# Side-chain swaps in a nanobody against a GAF domain protein

The target is a GAF domain-containing protein from Nocardiaceae, and the sequence shown may be just one domain of it.

Target sequence: MPDVYRAPMPNGVERALTYGLCGMSANDERSLRRIERFEQVADGSFVWTRTEHGEYFLGRISGPLREDHSADAVASNMIFVRDCEWIGEPVPEHEVPAATLRTFARGGRNFQQTHDPQVGAESATVWRARGR

The site spans the target's helical residues Glu14 to Tyr19, Ala71, Asp72 and Ala75, strand residues including Glu55, Phe57 and Trp86, and loop residues Gly20, Ile87 to Glu89 and Arg132.

The binder is a 122-residue nanobody with three binding loops, CDR1 to CDR3.

Starting design: AVQLQASGGGFVQPGGSLRLSCAASGFTNRFSAWNWFRQAPGKEREFVSEIPSISGSTYYADSVKGRFTISRDNSKNTVYLQMNSLRAEDTATYYCAKIGLDREAGKPEEYWGQGTQVTVSS

A model of the two together, with the target as the first chain:
């Protein structure tokens, strides 16, 4: 089963969904280890994000890490990004893995792996249900 | 089919103003952003300004910041570019674009207008 991540992307979700991206928050000197871990995420890994209006989206990370220093990328804290294929419609909350809901309910700004034993299979089920 | 129609270009003296408009038809993508680009003869197309459809936050190239203002009217599916304090180096063909996630492809798609000429000369 692919690994599953959550990406809160504060201020960045609209950009992510618009341009097909996944980004991580990189806002202090400890960011190098987090950037390296993000870079090492396997292609095809699942990622969940949530809009500021509480809608959940499922995607699959693909391609290499790159830096985007354009004004809009900087303003949305989407400097360190990878391409991401997003499902084009929100996933109803009852179909979102319970582990994923819990990670977003805790809050936090960081890109993180979700280590629940069922989350991979549950994410794959959602992905396949949308013809992917 | 998605079509973008740009207008409002013309000839203007330095220090003058122009307002560009661009209307889209057939575009239904929820997550999208309006962009303006420009291309002077013999140069690469360059970014001018962006406004996302939902948040409405505005972004500008450094060369136009403080002089140009992007806005949009979502009910008319239209973007505007107010260009003040125009300079000779702003002479270019200006293109509107709308970029957004295609529900079918799962990847962003770009839709471009035909361009409108802006000429700033004494």
């Amino acid at each position: 089963m692919p690994d599953v991540y959550r990406a809160p992307m504060p201020n960045g979700v609209e950009r992510a969904l618009t341009y097909g991206l996944c980004g991580m928050s990189a806002n202090d000197e400890r960011s190098l280890r987090r950037i390296e871990r993000f870079e090492q995420v396997a292609d095809g890994s699942f990622v969940w994000t949530r809009t500021e209006h509480g809608e959940y989206f499922l995607g699959r990370i693909s391609g290499p890490l790159r830096e985007d220093h354009s004004a809009d990328a900087v303003a949305s804290n989407m400097i360190f990004v990878r391409d991401c294929e997003w499902i084009g419609e929100p996933v109803p909350e009852h179909e979102v893995p319970a582990a994923t809901l819990r990670t977003f309910a805790r809050g936090g700004r960081n890109f993180q792996q979700t280590h629940d034993p069922q989350v991979g299979a549950e994410s794959a089920t959602v992905w396949r249900a949308r013809g992917r | 089919a998605v079509q973008l129609q740009a207008s409002g270009g013309g000839f203007v003296q330095p220090g003058g103003s122009l307002r560009l408009s661009c209307a889209a038809s057939g575009f239904t993508n929820r997550f999208s952003a309006w962009n303006w680009f420009r291309q002077a003869p013999g140069k690469e197309r360059e970014f001018v300004s962006e406004i996302p459809s939902i948040s409405g936050s505005t972004y500008y190239a450094d060369s136009v910041k403080g002089r140009f203002t992007i806005s949009r009217d979502n009910s008319k599916n239209t973007v505007y570019l107010q260009m003040n304090s125009l300079r000779a180096e702003d002479t270019a063909t200006y293109y509107c674009a709308k970029i957004g996630l295609d529900r079918e492809a799962g990847k962003p798609e770009e839709y471009w207008g035909q361009g409108t000429q802006v000429t700033v000369s004494s």

Numbering runs sequentially along each chain and follows no antibody scheme. None of these binders has been made or tested; all structures and outcomes are computed. Each step alters the baseline, meaning the best design so far.

## Step 1: Phenylalanine in place of Pro52

For binding, is this swap one to keep or toss?

Prediction: Keep; binding improves greatly, and this becomes the baseline. In CDR2, proline only grazes the target's Glu14, whereas phenylalanine rests against Glu14, Arg15, Thr18 and Tyr19. The ring probably fills space along that helix. Elsewhere, binder Glu104 gains a backbone hydrogen bond to target Arg132, and binder Ile54 stops packing against Glu14.

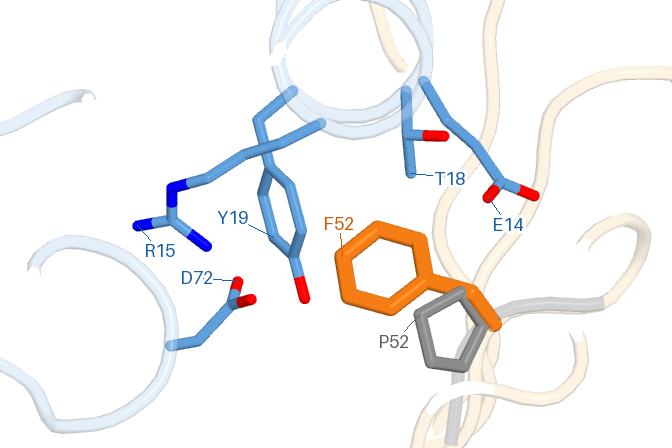
Binder position 52 changes from proline (gray) to phenylalanine (orange), with target Glu14, Arg15, Thr18, Tyr19 and Asp72 in blue. Each close-up shows one of several predicted models, with close polar atoms joined by dashes; some don't hold up in repeat predictions, and the text doesn't count them.

## Step 2: Phenylalanine in place of Asn35

Does this variant outperform the baseline at binding?

Prediction: No, it falls far short. Asn35 in CDR1 hydrogen-bonds to target Tyr19, which a phenylalanine side chain cannot do. The variant has no reliable modelled pose, so blaming the lost bond or added bulk is an inference.

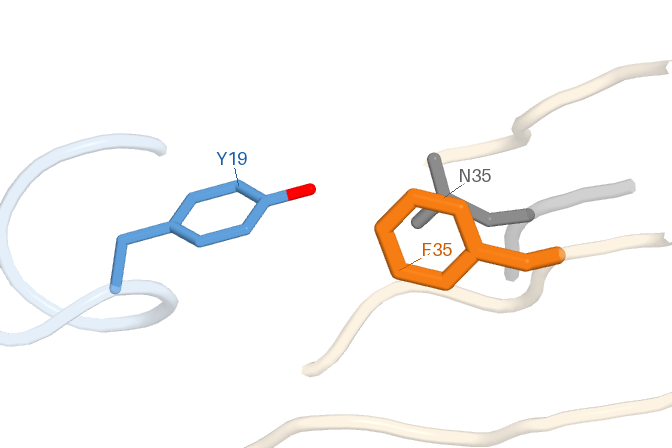
Phenylalanine replaces binder Asn35 beside target Tyr19.

## Step 3: Isoleucine in place of Glu50

True or false: this swap costs the binder some of its binding.

Prediction: True, a great deal is lost. Glu50 in CDR2 lies against target Tyr19 and hydrogen-bonds to it, despite the like charge of target Asp72 nearby. Isoleucine removes that charge but cannot form the bond, which may matter more. No dependable complex emerges.

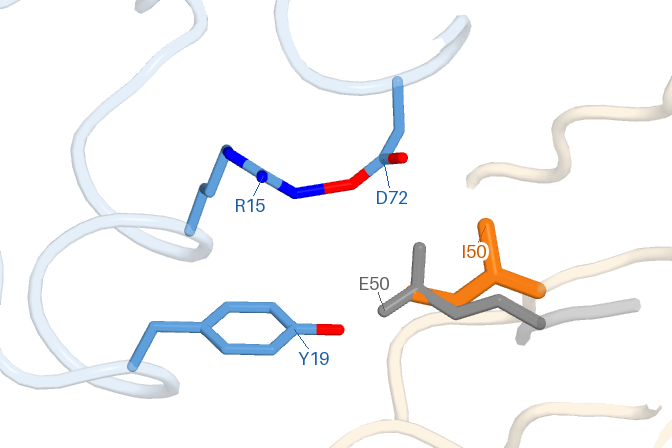
Isoleucine replaces binder Glu50 near target Arg15, Tyr19 and Asp72.

## Step 4: Methionine in place of Glu50, tryptophan in place of Glu104

Should I expect these swaps to boost binding?

Prediction: No, expect a decline. Methionine still touches target Tyr19, but the hydrogen bonds to it from binder positions 50 and 35 both vanish. In CDR3, tryptophan loses Glu104's backbone bond to target Arg132 and finds no lasting partner. Either swap could be responsible.

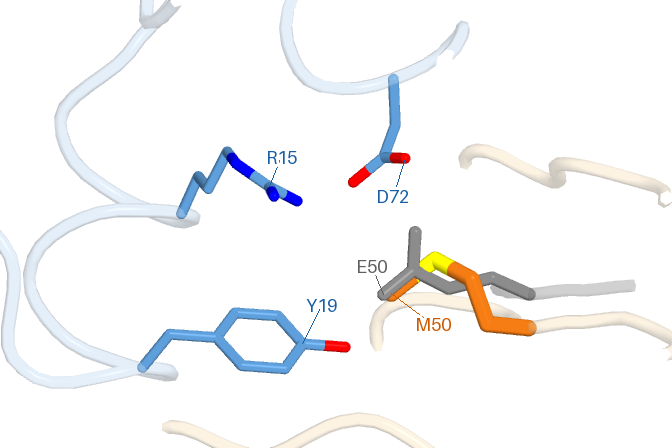
Methionine replaces binder Glu50 near target Arg15, Tyr19 and Asp72.

## Step 5: Valine in place of Tyr59

Is this variant a weaker or stronger partner for the target?

Prediction: Weaker, it appears. Tyr59 in CDR2 lies across target Asp72 and Ala75, while valine meets Ala71 and Asp72, probably covering the helix less well. The bond from binder Glu104 to target Arg132 also goes.

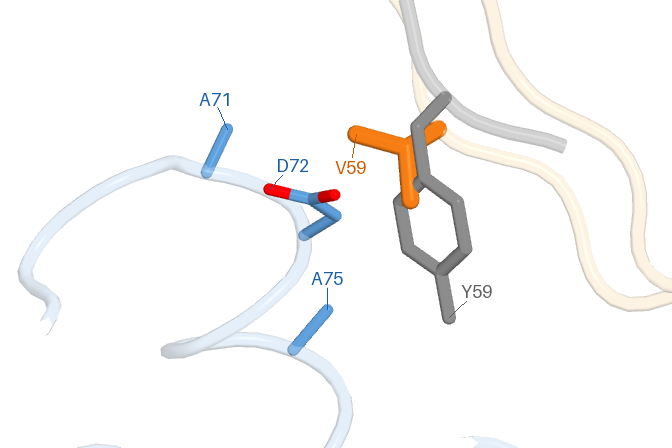
Valine replaces binder Tyr59 beside target Ala71, Asp72 and Ala75.

## Step 6: Tyrosine in place of Glu50

I'm worried this swap might wreck binding. Should I be?

Prediction: Yes, binding worsens sharply. Tyrosine can form hydrogen bonds, but its ring may be too large for the spot where glutamate meets target Tyr19. There is no trustworthy pose to check this against.

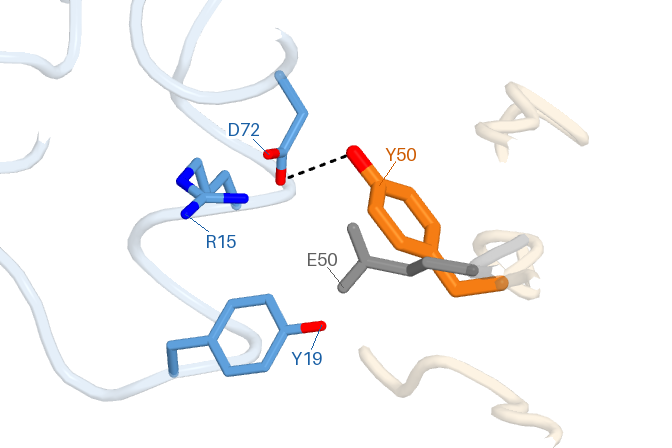
Tyrosine replaces binder Glu50 near target Arg15, Tyr19 and Asp72.

## Step 7: Arginine in place of Tyr59

Keep or toss, as far as binding goes?

Prediction: Toss; binding worsens. Arginine stays against target Asp72 and adds a salt bridge to it, but contact with Ala75 is lost, as is binder Glu104's bond to target Arg132. Pairing charges means shedding bound water, so the bridge may not repay the loss of the ring.

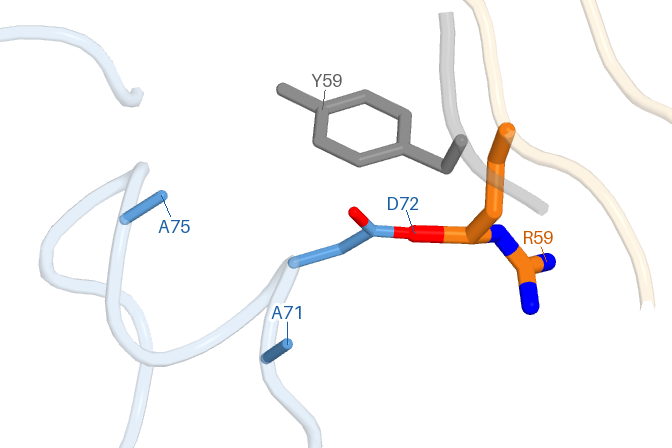
Arginine replaces binder Tyr59 beside target Ala71, Asp72 and Ala75.

## Step 8: Threonine in place of Ser55

Does this variant bind better than the baseline?

Prediction: No, it underperforms. Threonine keeps this CDR2 serine's backbone and side-chain hydrogen bonds to target Glu14 and also presses against it, as binder Ile54 now does. Binder Glu50 even gains a salt bridge to target Arg15. These contacts do not explain the decline.

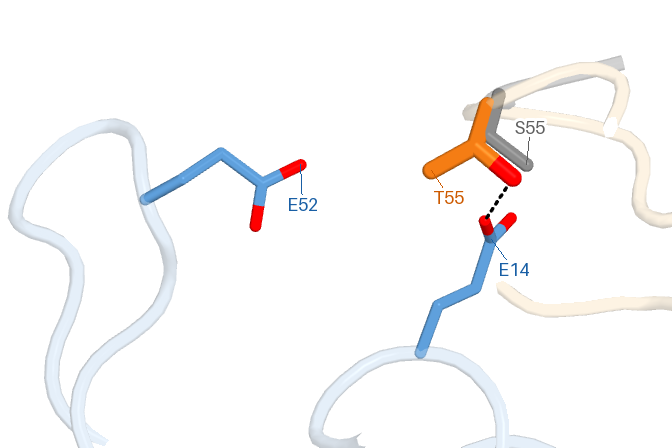
Threonine replaces binder Ser55 near target Glu14 and Glu52.

## Step 9: Leucine in place of Ile99

True or false: the binder gives up some binding with this swap.

Prediction: True, binding drops. At this CDR3 position, both residues lean on target Tyr19, though binder Glu104 loses its bond to target Arg132. Isoleucine branches nearer the backbone, a shape that may fit better here.

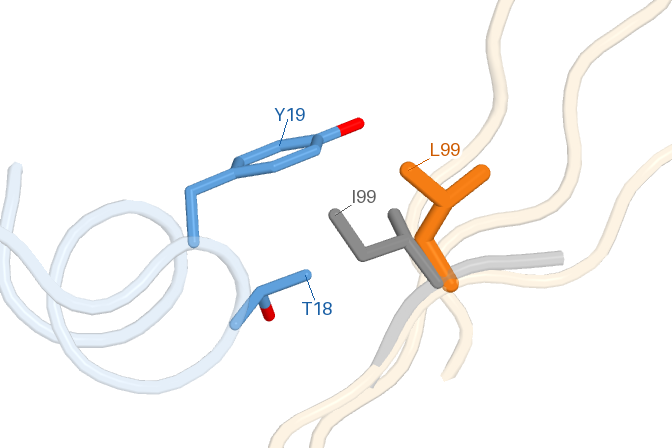
Leucine replaces binder Ile99 beside target Thr18 and Tyr19.

## Step 10: Valine in place of Phe52, methionine in place of Ser55

Is a boost in binding likely from this pair?

Prediction: No, expect a steep decline. The variant cannot be placed on the target with confidence. Valine is probably too short to match the ring's reach from target Glu14 to Tyr19, and methionine lacks the hydroxyl that bonds to Glu14. Their effects cannot be separated.

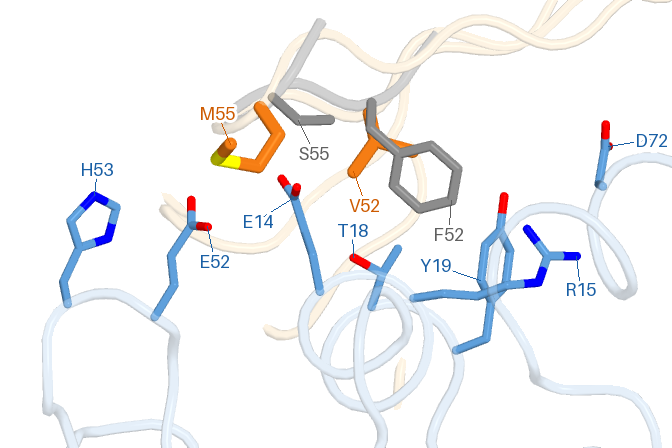
Valine and methionine replace binder Phe52 and Ser55, with target residues including Glu14, Arg15, Thr18 and Tyr19.

## Step 11: Threonine in place of Ser53

Does this swap make a weaker or stronger partner?

Prediction: Apparently neither, so the baseline keeps serine. Either residue at this CDR2 position only brushes target Glu14, which probably leaves the extra methyl group little to affect.

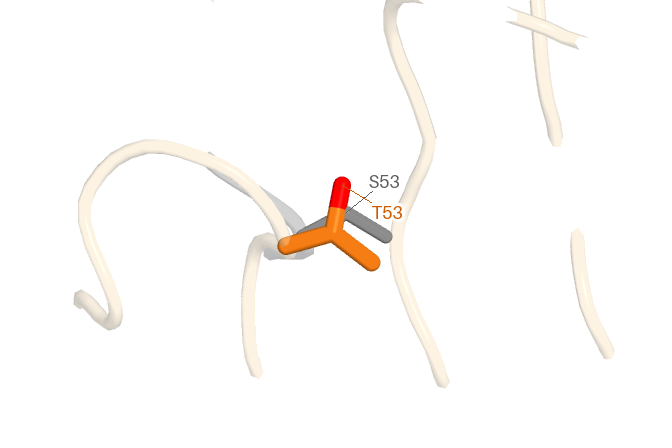
Threonine replaces binder Ser53, with no target residue close enough to draw.

## Step 12: Glutamine in place of Tyr59

Should I worry that this swap harms binding?

Prediction: Yes, binding weakens. Like valine, glutamine touches target Ala71 and Asp72 but leaves Ala75, and binder Glu104's bond to target Arg132 disappears. A flexible polar chain seems a poor substitute for the ring.

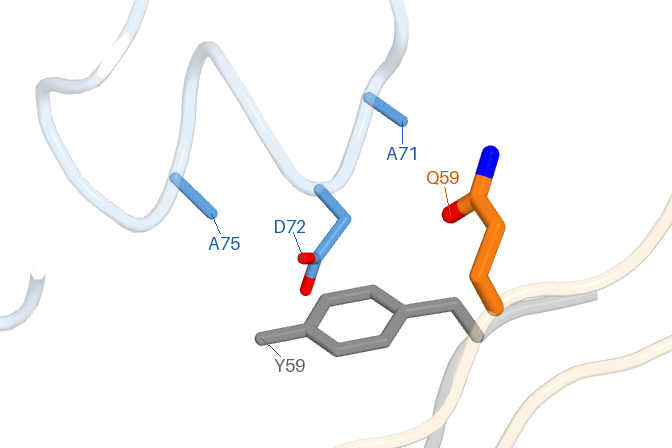
Glutamine replaces binder Tyr59 beside target Ala71, Asp72 and Ala75.

## Step 13: Threonine in place of Glu50

Judged on binding, should this swap be kept or tossed?

Prediction: Toss; binding is far worse, and no convincing pose is found. Threonine is polar but may be too short to reproduce glutamate's bond to target Tyr19. Taken together, the variants here suggest a need for both glutamate's reach and its carboxylate.

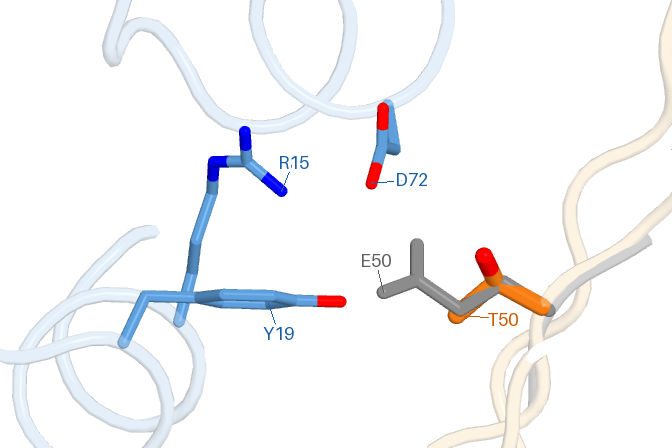
Threonine replaces binder Glu50 near target Arg15, Tyr19 and Asp72.

## Step 14: Methionine in place of Phe31, tryptophan in place of Tyr59

Does this pair outperform the baseline at binding?

Prediction: No, it underperforms. Phe31 in CDR1 nestles against target Glu14, Leu17 and Phe57, and methionine loses Phe57. Tryptophan retains tyrosine's contacts with target Asp72 and Ala75, while binder Glu104's bond to target Arg132 goes. The lost contact between rings is a plausible cause, but neither swap is tried alone.

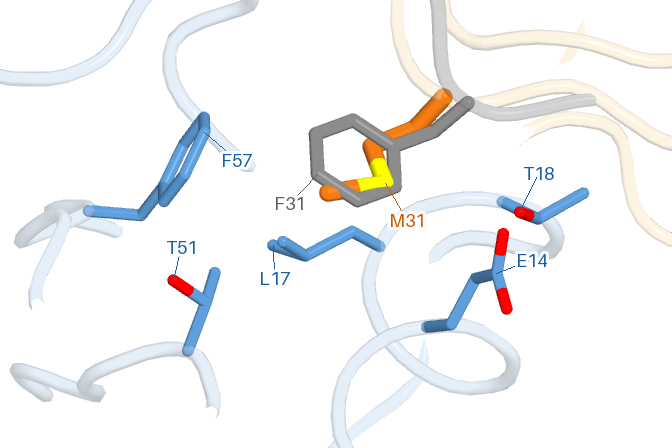
Methionine replaces binder Phe31 among target Glu14, Leu17, Thr18, Thr51 and Phe57.

## Step 15: Tyrosine in place of Phe31, serine in place of Arg103

True or false: these swaps cost the binder some binding.

Prediction: False; it gains binding, and both swaps join Phe52 in the baseline. Tyrosine preserves the ring's packing and adds a hydrogen bond to target Glu55. In CDR3, serine still touches target Glu89 but gives up arginine's salt bridge to it. The new hydrogen bond may drive the gain, though neither swap is isolated. Binder Glu104's bond to target Arg132 is lost here too, so it seems dispensable.

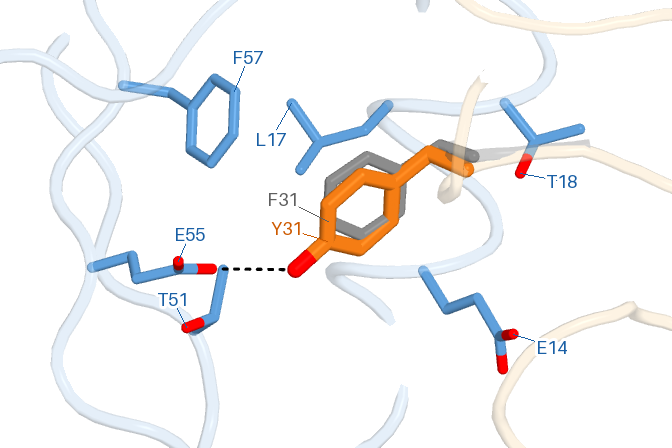
Tyrosine replaces binder Phe31 among target residues including Glu14, Leu17, Glu55 and Phe57.

## Step 16: Histidine in place of Pro108

Should I expect this swap to strengthen binding?

Prediction: Yes, a boost is likely, and histidine enters the baseline. Proline in CDR3 sits against target Tyr19 and Gly20. Histidine keeps those contacts, reaches Trp86 and hydrogen-bonds to the target backbone at Leu17 and Gly20. Its flat, polar ring seems suited to both jobs. Binder Leu101 also picks up target Ile87, and binder Gly106 gains a backbone bond to target Arg132.

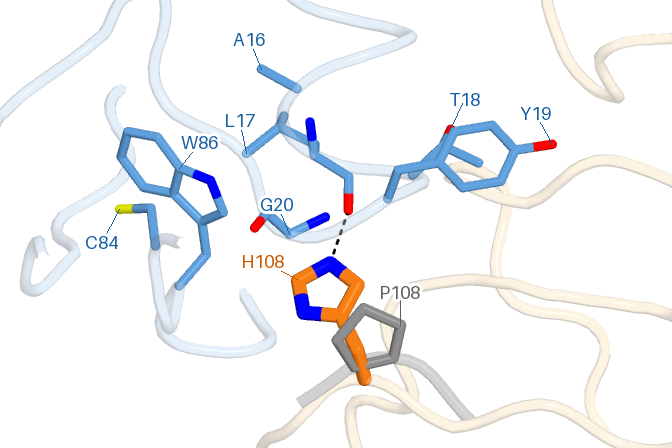
Histidine replaces binder Pro108 near target residues including Leu17, Tyr19, Gly20 and Trp86.

## Step 17: Leucine in place of Tyr31, asparagine in place of Ser103

Is this variant a weaker or stronger partner than the baseline?

Prediction: Much weaker, it appears. Leucine still meets target Leu17 and Phe57 but cannot hydrogen-bond to Glu55. Asparagine, like serine, only skims target Gly88 and Glu89. Binder Tyr59 and Leu101 lose contact with target Ala71 and Ile87 respectively, although binder Glu50 gains a salt bridge to target Arg15. Position 31 looks the likelier cause, but the swaps come together.

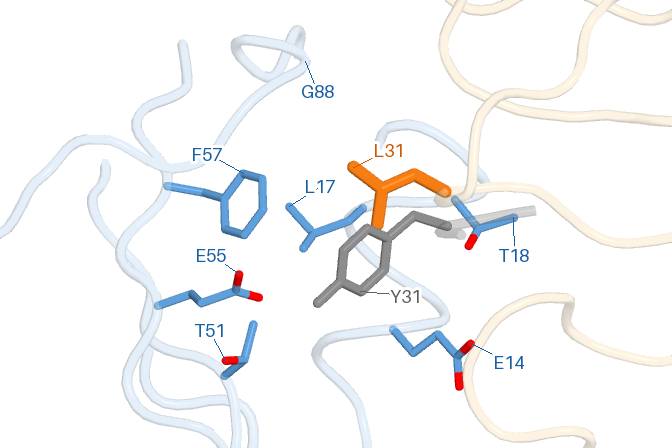
Leucine replaces binder Tyr31 among target residues including Leu17, Glu55 and Phe57.

## The resulting design

The best design overall is that of step 16, carrying Tyr31, Phe52, Ser103 and His108. It is predicted to bind far better than the start, and its interface is modelled with confidence.

Final design: AVQLQASGGGFVQPGGSLRLSCAASGFTNRYSAWNWFRQAPGKEREFVSEIFSISGSTYYADSVKGRFTISRDNSKNTVYLQMNSLRAEDTATYYCAKIGLDSEAGKHEEYWGQGTQVTVSS

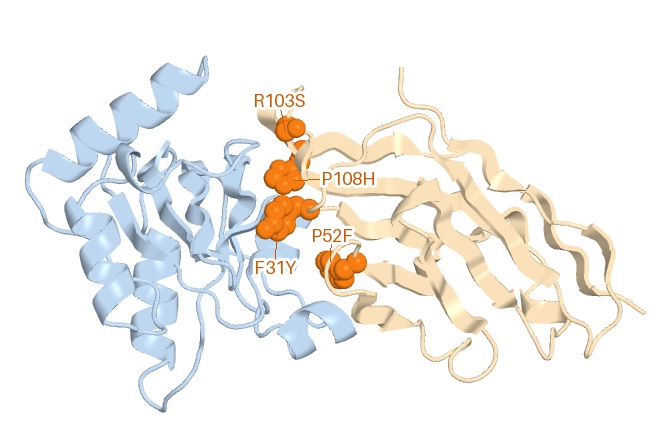
The whole final complex shows the target in pale blue and the binder in pale orange, with side chains that differ from the start as orange spheres.

## What this target wants from a binder

The predictions favor surrounding target Tyr19, with hydrogen bonds from binder Asn35 and Glu50 and packing from Ala33, Phe52, Ile99 and His108. They also favor well-placed rings on the binder: phenylalanine at 52 along the target helix, histidine at 108 bonding to the target backbone, and tyrosine at 59 against target Asp72. Tyrosine at 31, meeting target Leu17, Phe57 and Glu55, looks favorable too, though only paired swaps support it. Binder Ser55 suits target Glu14, while positions 53 and 103 seem to carry little of the interface.

The predictions argue against replacing binder Glu50 just to relieve a like charge, putting a bulky nonpolar ring at 35, or trading Tyr59 for a small or flexible side chain. Even conservative swaps at 55 and 99 lower predicted binding, and an added salt bridge is no guarantee of a better design.